# Mutating a nanobody against an SMI1/KNR4 family protein

The target, an SMI1/KNR4 family protein from Gammaproteobacteria: MAKHNKSAMYKLNYKLVLRIIRDYFLIIKLPKDYTDYLAQTEVFFGETDFEFGGYFELEPLENIEEFNKDIQTGIYAPGFIAFGSDGGGEILAFDKSGKIYLLPLIGMSLNDAILIASSWHEFEQHILNP

The starting nanobody: QVQLVETGGGLVQAGGSLRLSCVASGGTSEIDSMGWFRQAPGKERDFVAGITFSRGITYYQDSVKGRFTISRDNAKNTVYLQMNSLKPEDTAVYYCKAIVRDGRGPASYDDVWGRGTLVTVSS

Numbering runs sequentially along each chain, without an antibody scheme. All structures and binding effects described here were computed, not measured.

The target site combined a hydrophobic loop segment (Pro104, Leu105, Ile106), a run of glycines (Gly87 to Gly89) and many acidic residues. The binder's Ser33, Phe37, Phe47, Lys97 and Ile99 surrounded target Ile106. CDR2 lay against target Asp86, Gly88 and Glu90, while CDR3 reached target Glu59 and Phe67. Each variant was built on, and compared with, the best design so far, called the reference.

## Gly50Asn

With asparagine in place of Gly50, the binder was predicted to fall far short of the reference. This CDR2 glycine had only grazed target Ile106, and the variant could not be placed reliably. There may have been no room for a larger residue.

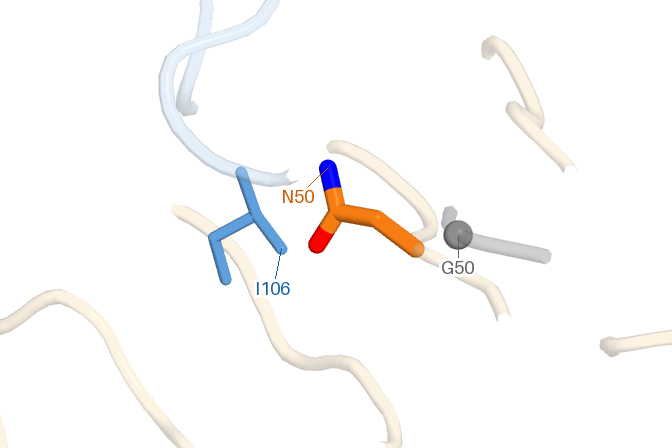
Asparagine in place of Gly50 near target Ile106, with the old residue gray, the new orange and the target blue. In every panel, a dashed line is a polar contact in that particular model; the discussion ignores those that don't recur across predictions.

## Asp32His, Thr52Lys, Arg55Asn, Ile57Tyr

With histidine in place of Asp32, lysine of Thr52, asparagine of Arg55 and tyrosine of Ile57, predicted affinity dropped steeply. No dependable pose emerged. Binder Thr52 had hydrogen-bonded to target Glu90, and binder Arg55 had formed salt bridges with target Asp86 and Glu90. Disrupting that network may have hurt, but no mutation was tested alone.

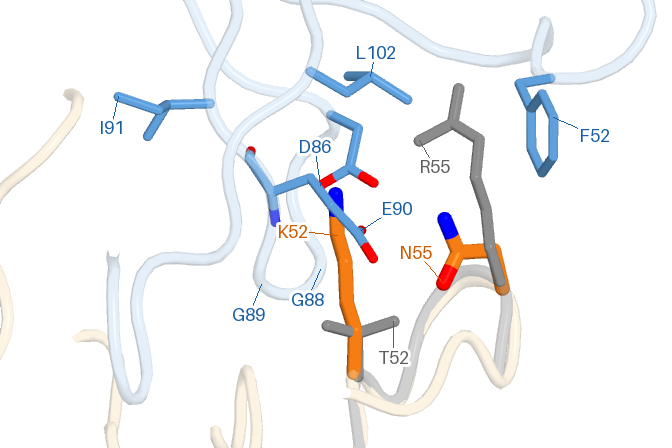
Binder mutations Arg55Asn and Thr52Lys, overlaid on the reference pose near target Phe52, Asp86 and Glu90.

## Ile57Arg

Arginine in place of Ile57 gave a stronger predicted binder, which became the reference. The isoleucine, in CDR2, had rested against target Phe52 and Ile114. Arginine kept the Ile114 contact and added a salt bridge to target Glu90. Its long, positively charged side chain suited a spot both hydrophobic and acidic, apparently outweighing the hydrogen bonds lost by binder Thr52 and Phe53.

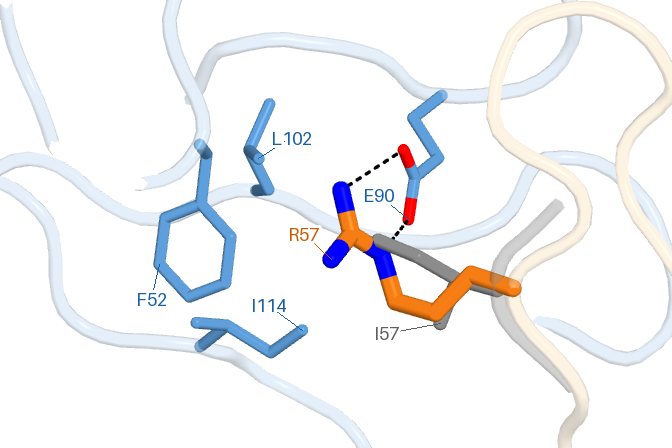
Arginine in place of Ile57, with target Phe52, Glu90 and Ile114.

## Ser108Lys

Lysine in place of Ser108 outperformed the reference in the predictions and was kept. This CDR3 serine had made no lasting contact, whereas lysine paired with target Glu57 and Glu59. Binder Arg101 also gained a salt bridge to target Glu57. Complementing this acidic patch probably explained the gain.

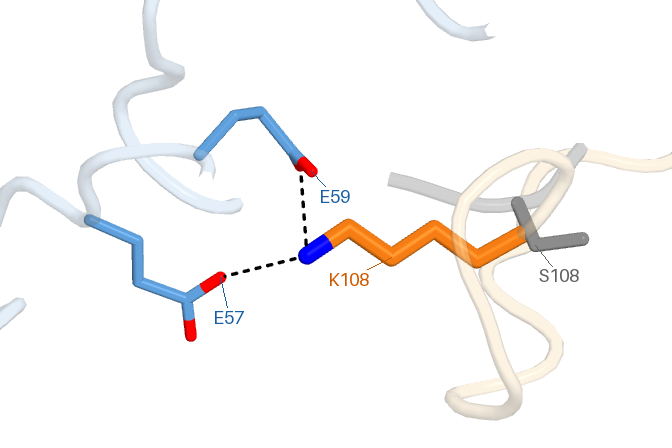
Lysine in place of Ser108, with target Glu57 and Glu59.

## Phe53Tyr

With tyrosine in place of Phe53, predicted affinity stayed about the same, and phenylalanine was retained. Both bonded to target Gly88 backbone to backbone, so the added hydroxyl in CDR2 presumably had little to contribute.

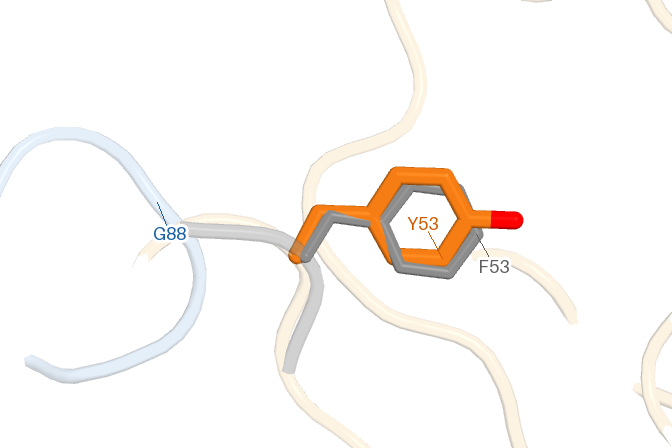
Tyrosine in place of Phe53 near target Gly88, with the earlier binder superimposed.

## Ser54Lys, Arg55Lys, Pro106Thr, Ala107Leu

Lysine in place of both Ser54 and Arg55, threonine of Pro106 and leucine of Ala107 made a stronger predicted binder and the next reference.

In CDR3, alanine had touched target Asp70. The larger leucine nestled among target Glu57, Glu59, Phe67, Gly84 and Ser85, and its backbone hydrogen-bonded to Glu59. Threonine made lighter contact than proline had. In CDR2, Lys54 traded serine's hydrogen bonds for bonding to the backbone of target Asp86, whose carboxylate paired with binder Lys55. Both packing and charge could have helped.

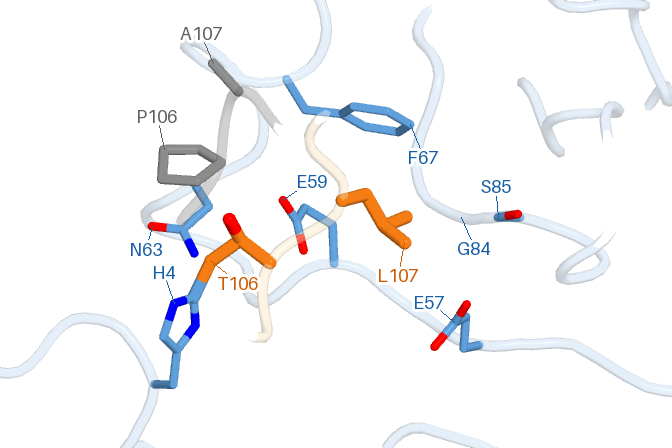
Binder mutations Ala107Leu and Pro106Thr near target Glu59, Asn63 and Phe67, with the earlier binder superimposed.

## Asp32Gly

Glycine in place of Asp32 was predicted to underperform the reference and was dropped. Close CDR1 contact with target Gly88 and Gly89 dwindled, and binder Ser33, Thr52 and Arg57 also lost packing. A side chain here may have steadied the surrounding interface.

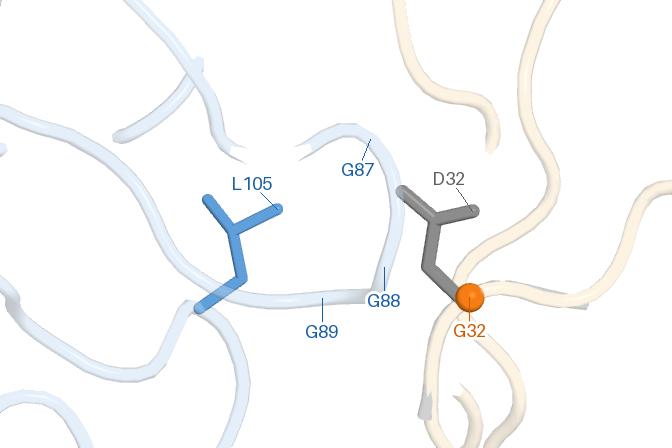
Glycine in place of Asp32, with target Gly87 to Gly89 and Leu105.

## Asp32Asn, Tyr59Asn, Ile99Phe, Tyr109Phe

With asparagine in place of both Asp32 and Tyr59, and phenylalanine of both Ile99 and Tyr109, predicted affinity fell. Binder Asn32 lost contact with target Gly89, and binder Phe109 lacked the hydroxyl for bonding to target Ser85. Binder Asn59 switched its hydrogen bonding from target Glu90 to the backbone of Ile106 and Gly107, while binder Phe99 kept isoleucine's partners. The losses may have outweighed any gain.

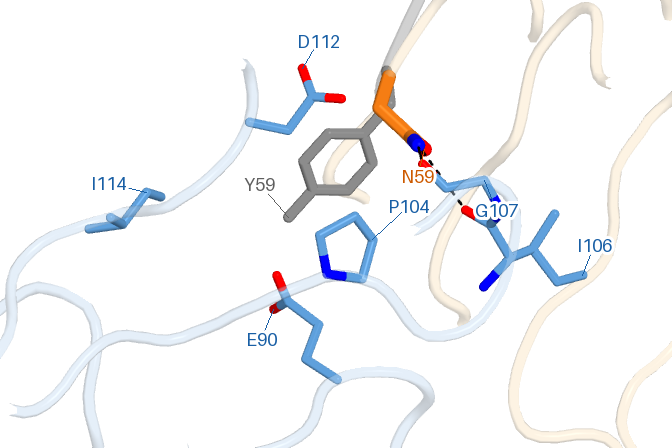
Asparagine in place of Tyr59, with target Glu90, Ile106 and Gly107.

## Glu30Asn, Asp32Val, Tyr59Asn, Asp102Thr

Asparagine in place of both Glu30 and Tyr59, valine of Asp32 and threonine of Asp102 produced a stronger predicted binder, which was carried forward.

Valine preserved packing against target Gly88 and Gly89, suggesting that aspartate's charge was dispensable. Binder Asn59 again bonded to the backbone of target Ile106 and Gly107, and now to Asp112 too. Binder positions 30 and 102 made no persistent contact, though shedding negative charge may have eased repulsion from the acidic site. No single mutation could be credited.

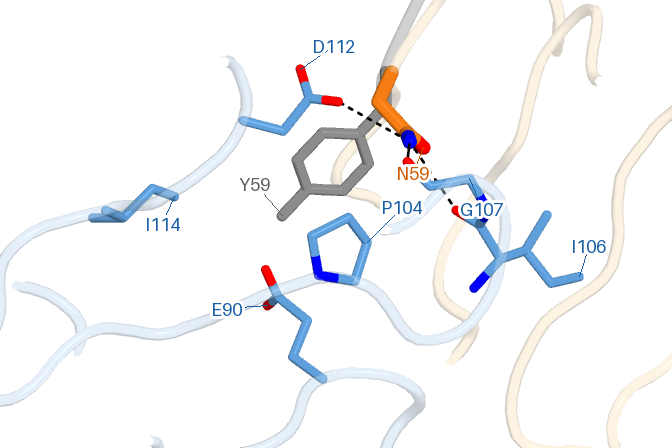
Asparagine in place of Tyr59, with target Pro104, Ile106, Gly107 and Asp112.

## Gly35Ser, Arg57Lys, Arg101Tyr, Tyr109Ser

Serine in place of both Gly35 and Tyr109, lysine of Arg57 and tyrosine of Arg101 trailed far behind the reference in predicted binding. The pose was uncertain. Possible causes included crowding at binder position 35, beside target Ile106, and removal of binder Arg101's salt bridge to target Glu57.

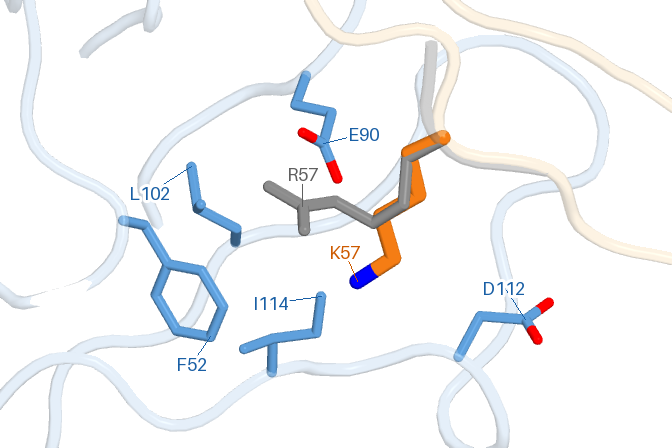
Lysine in place of Arg57, overlaid on the reference pose near target Glu90 and Ile114.

## Ser33Tyr, Thr52Asn, Leu107Arg, Tyr109Arg

With tyrosine in place of Ser33, asparagine of Thr52 and arginine of both Leu107 and Tyr109, predicted affinity fell sharply. The binder shifted. Its Arg107 paired with target Glu66 but abandoned leucine's niche, and its Arg109 only brushed target Leu105. Contacts with the target's glycine run also thinned. The new charge pairing apparently could not compensate.

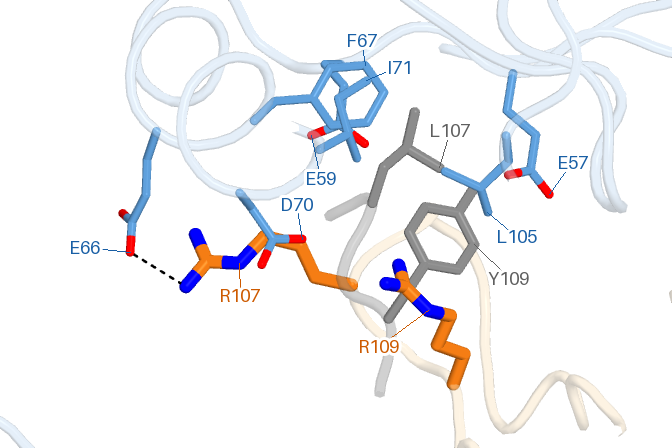
Arginine in place of Leu107 and Tyr109, with target Glu66, Phe67 and Leu105.

## Ser33Arg, Met34Val, Arg57Val, Leu107Thr

Arginine in place of Ser33, valine of both Met34 and Arg57, and threonine of Leu107 gave a much weaker predicted binder. With no trustworthy pose, the cause stayed open: the mutations added bulk beside target Ile106, removed a charge partner of target Glu90 and shortened the side chain facing target Phe67.

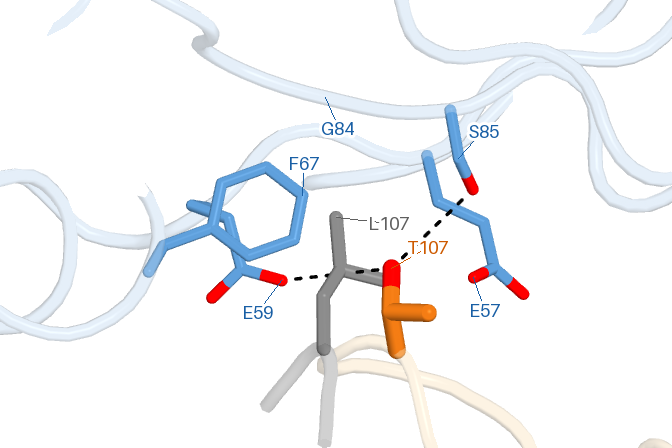
Threonine in place of Leu107, with target Glu57, Glu59 and Phe67.

## Ser33Tyr

Tyrosine in place of Ser33, alone, was predicted to underperform the reference by a wide margin. The small CDR1 serine had fitted against target Ile106, and the variant found no convincing pose. The ring was probably too bulky, which may also have hurt the earlier combination containing it.

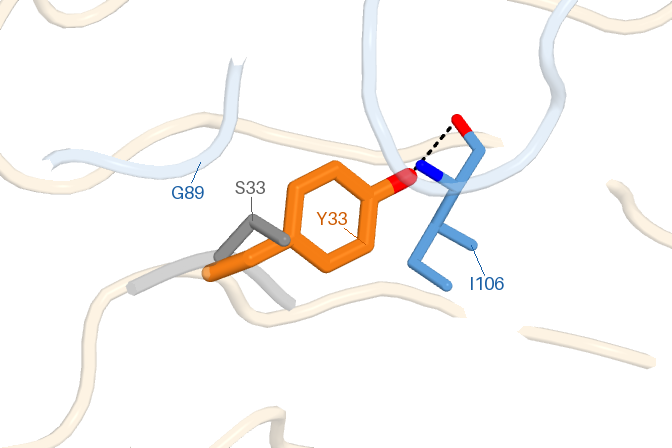
Tyrosine in place of Ser33, with target Gly89 and Ile106.

## Ser33Arg, Arg57Lys, Arg101Thr, Leu107Ile

With arginine in place of Ser33, lysine of Arg57, threonine of Arg101 and isoleucine of Leu107, predicted affinity plunged. The complex could not be modelled with confidence. Bulk beside target Ile106 was again a suspect, as was the loss of a positive partner for target Glu57.

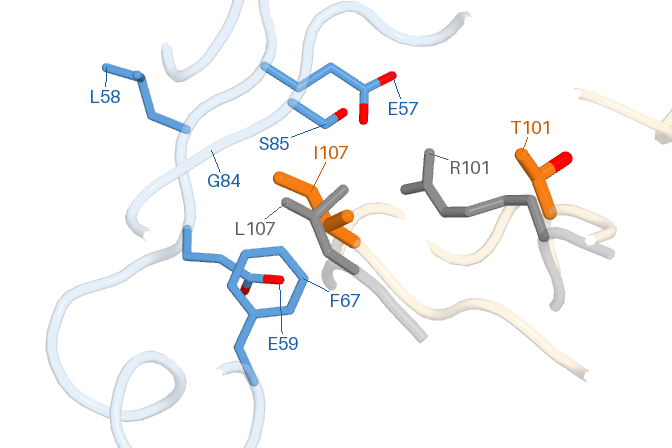
Binder mutations Leu107Ile and Arg101Thr, with target Glu57, Glu59 and Phe67.

## Ser33Asn, Thr52Asn, Phe53Asp, Leu107Met

Asparagine in place of both Ser33 and Thr52, aspartate of Phe53 and methionine of Leu107 yielded a far weaker predicted binder. Local contacts did not explain this: the asparagines gained hydrogen bonds, and methionine kept leucine's partners. Elsewhere, binder Lys55 and Lys108 lost salt bridges to target Asp86 and Asp70, respectively. The acidic site may also have repelled the new aspartate.

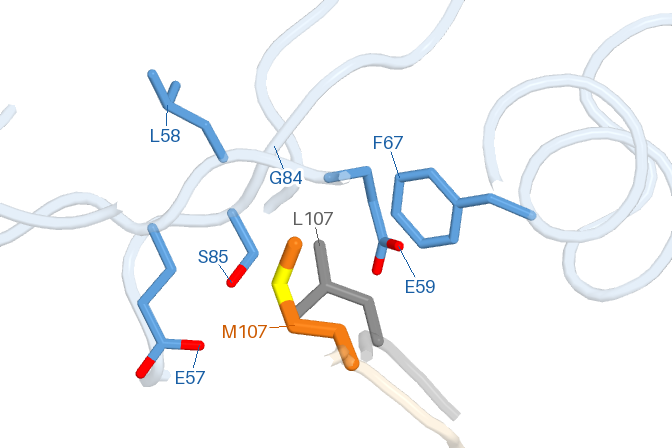
Methionine in place of Leu107, with target Glu57, Leu58, Glu59 and Phe67.

## What the target favored

The best design combined Asn30, Val32, Lys54, Lys55, Arg57, Asn59, Thr102, Thr106, Leu107 and Lys108. Its interface was modelled confidently, and its predicted binding far exceeded the starting nanobody's.

Its sequence: QVQLVETGGGLVQAGGSLRLSCVASGGTSNIVSMGWFRQAPGKERDFVAGITFKKGRTNYQDSVKGRFTISRDNAKNTVYLQMNSLKPEDTAVYYCKAIVRTGRGTLKYDDVWGRGTLVTVSS

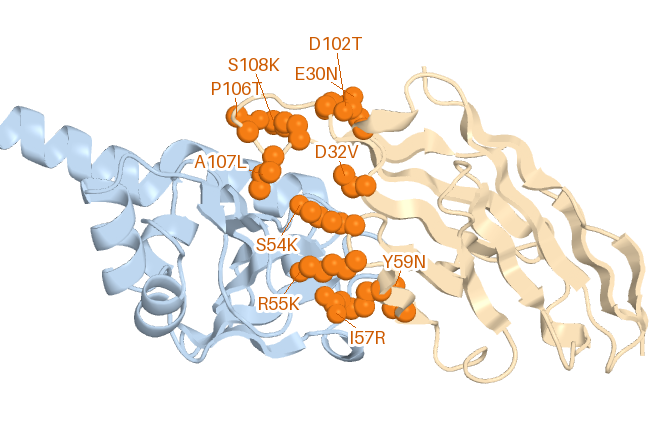
The final complex, with the target pale blue, the binder pale orange and mutated side chains as orange spheres.

The predictions favored enclosing target Ile106 with the binder's small Ser33 and hydrophobic Phe37, Phe47 and Ile99. They also favored positive charge facing target acids. Single mutations supported binder Arg57, beside target Glu90, and binder Lys108, which ended up paired with target Glu66 and Asp70. Binder Lys55 and Arg101 fitted the same pattern.

On evidence from combinations, the preferred binder had a compact valine at 32 against the glycine run, a hydrogen-bonding asparagine at 59, leucine at 107 against target Phe67, and tyrosine at 109 reaching target Ser85 and Leu105. The predictions argued against enlarging binder Ser33 or Gly50, removing the side chain at 32 and, more tentatively, trading CDR3 packing for charge.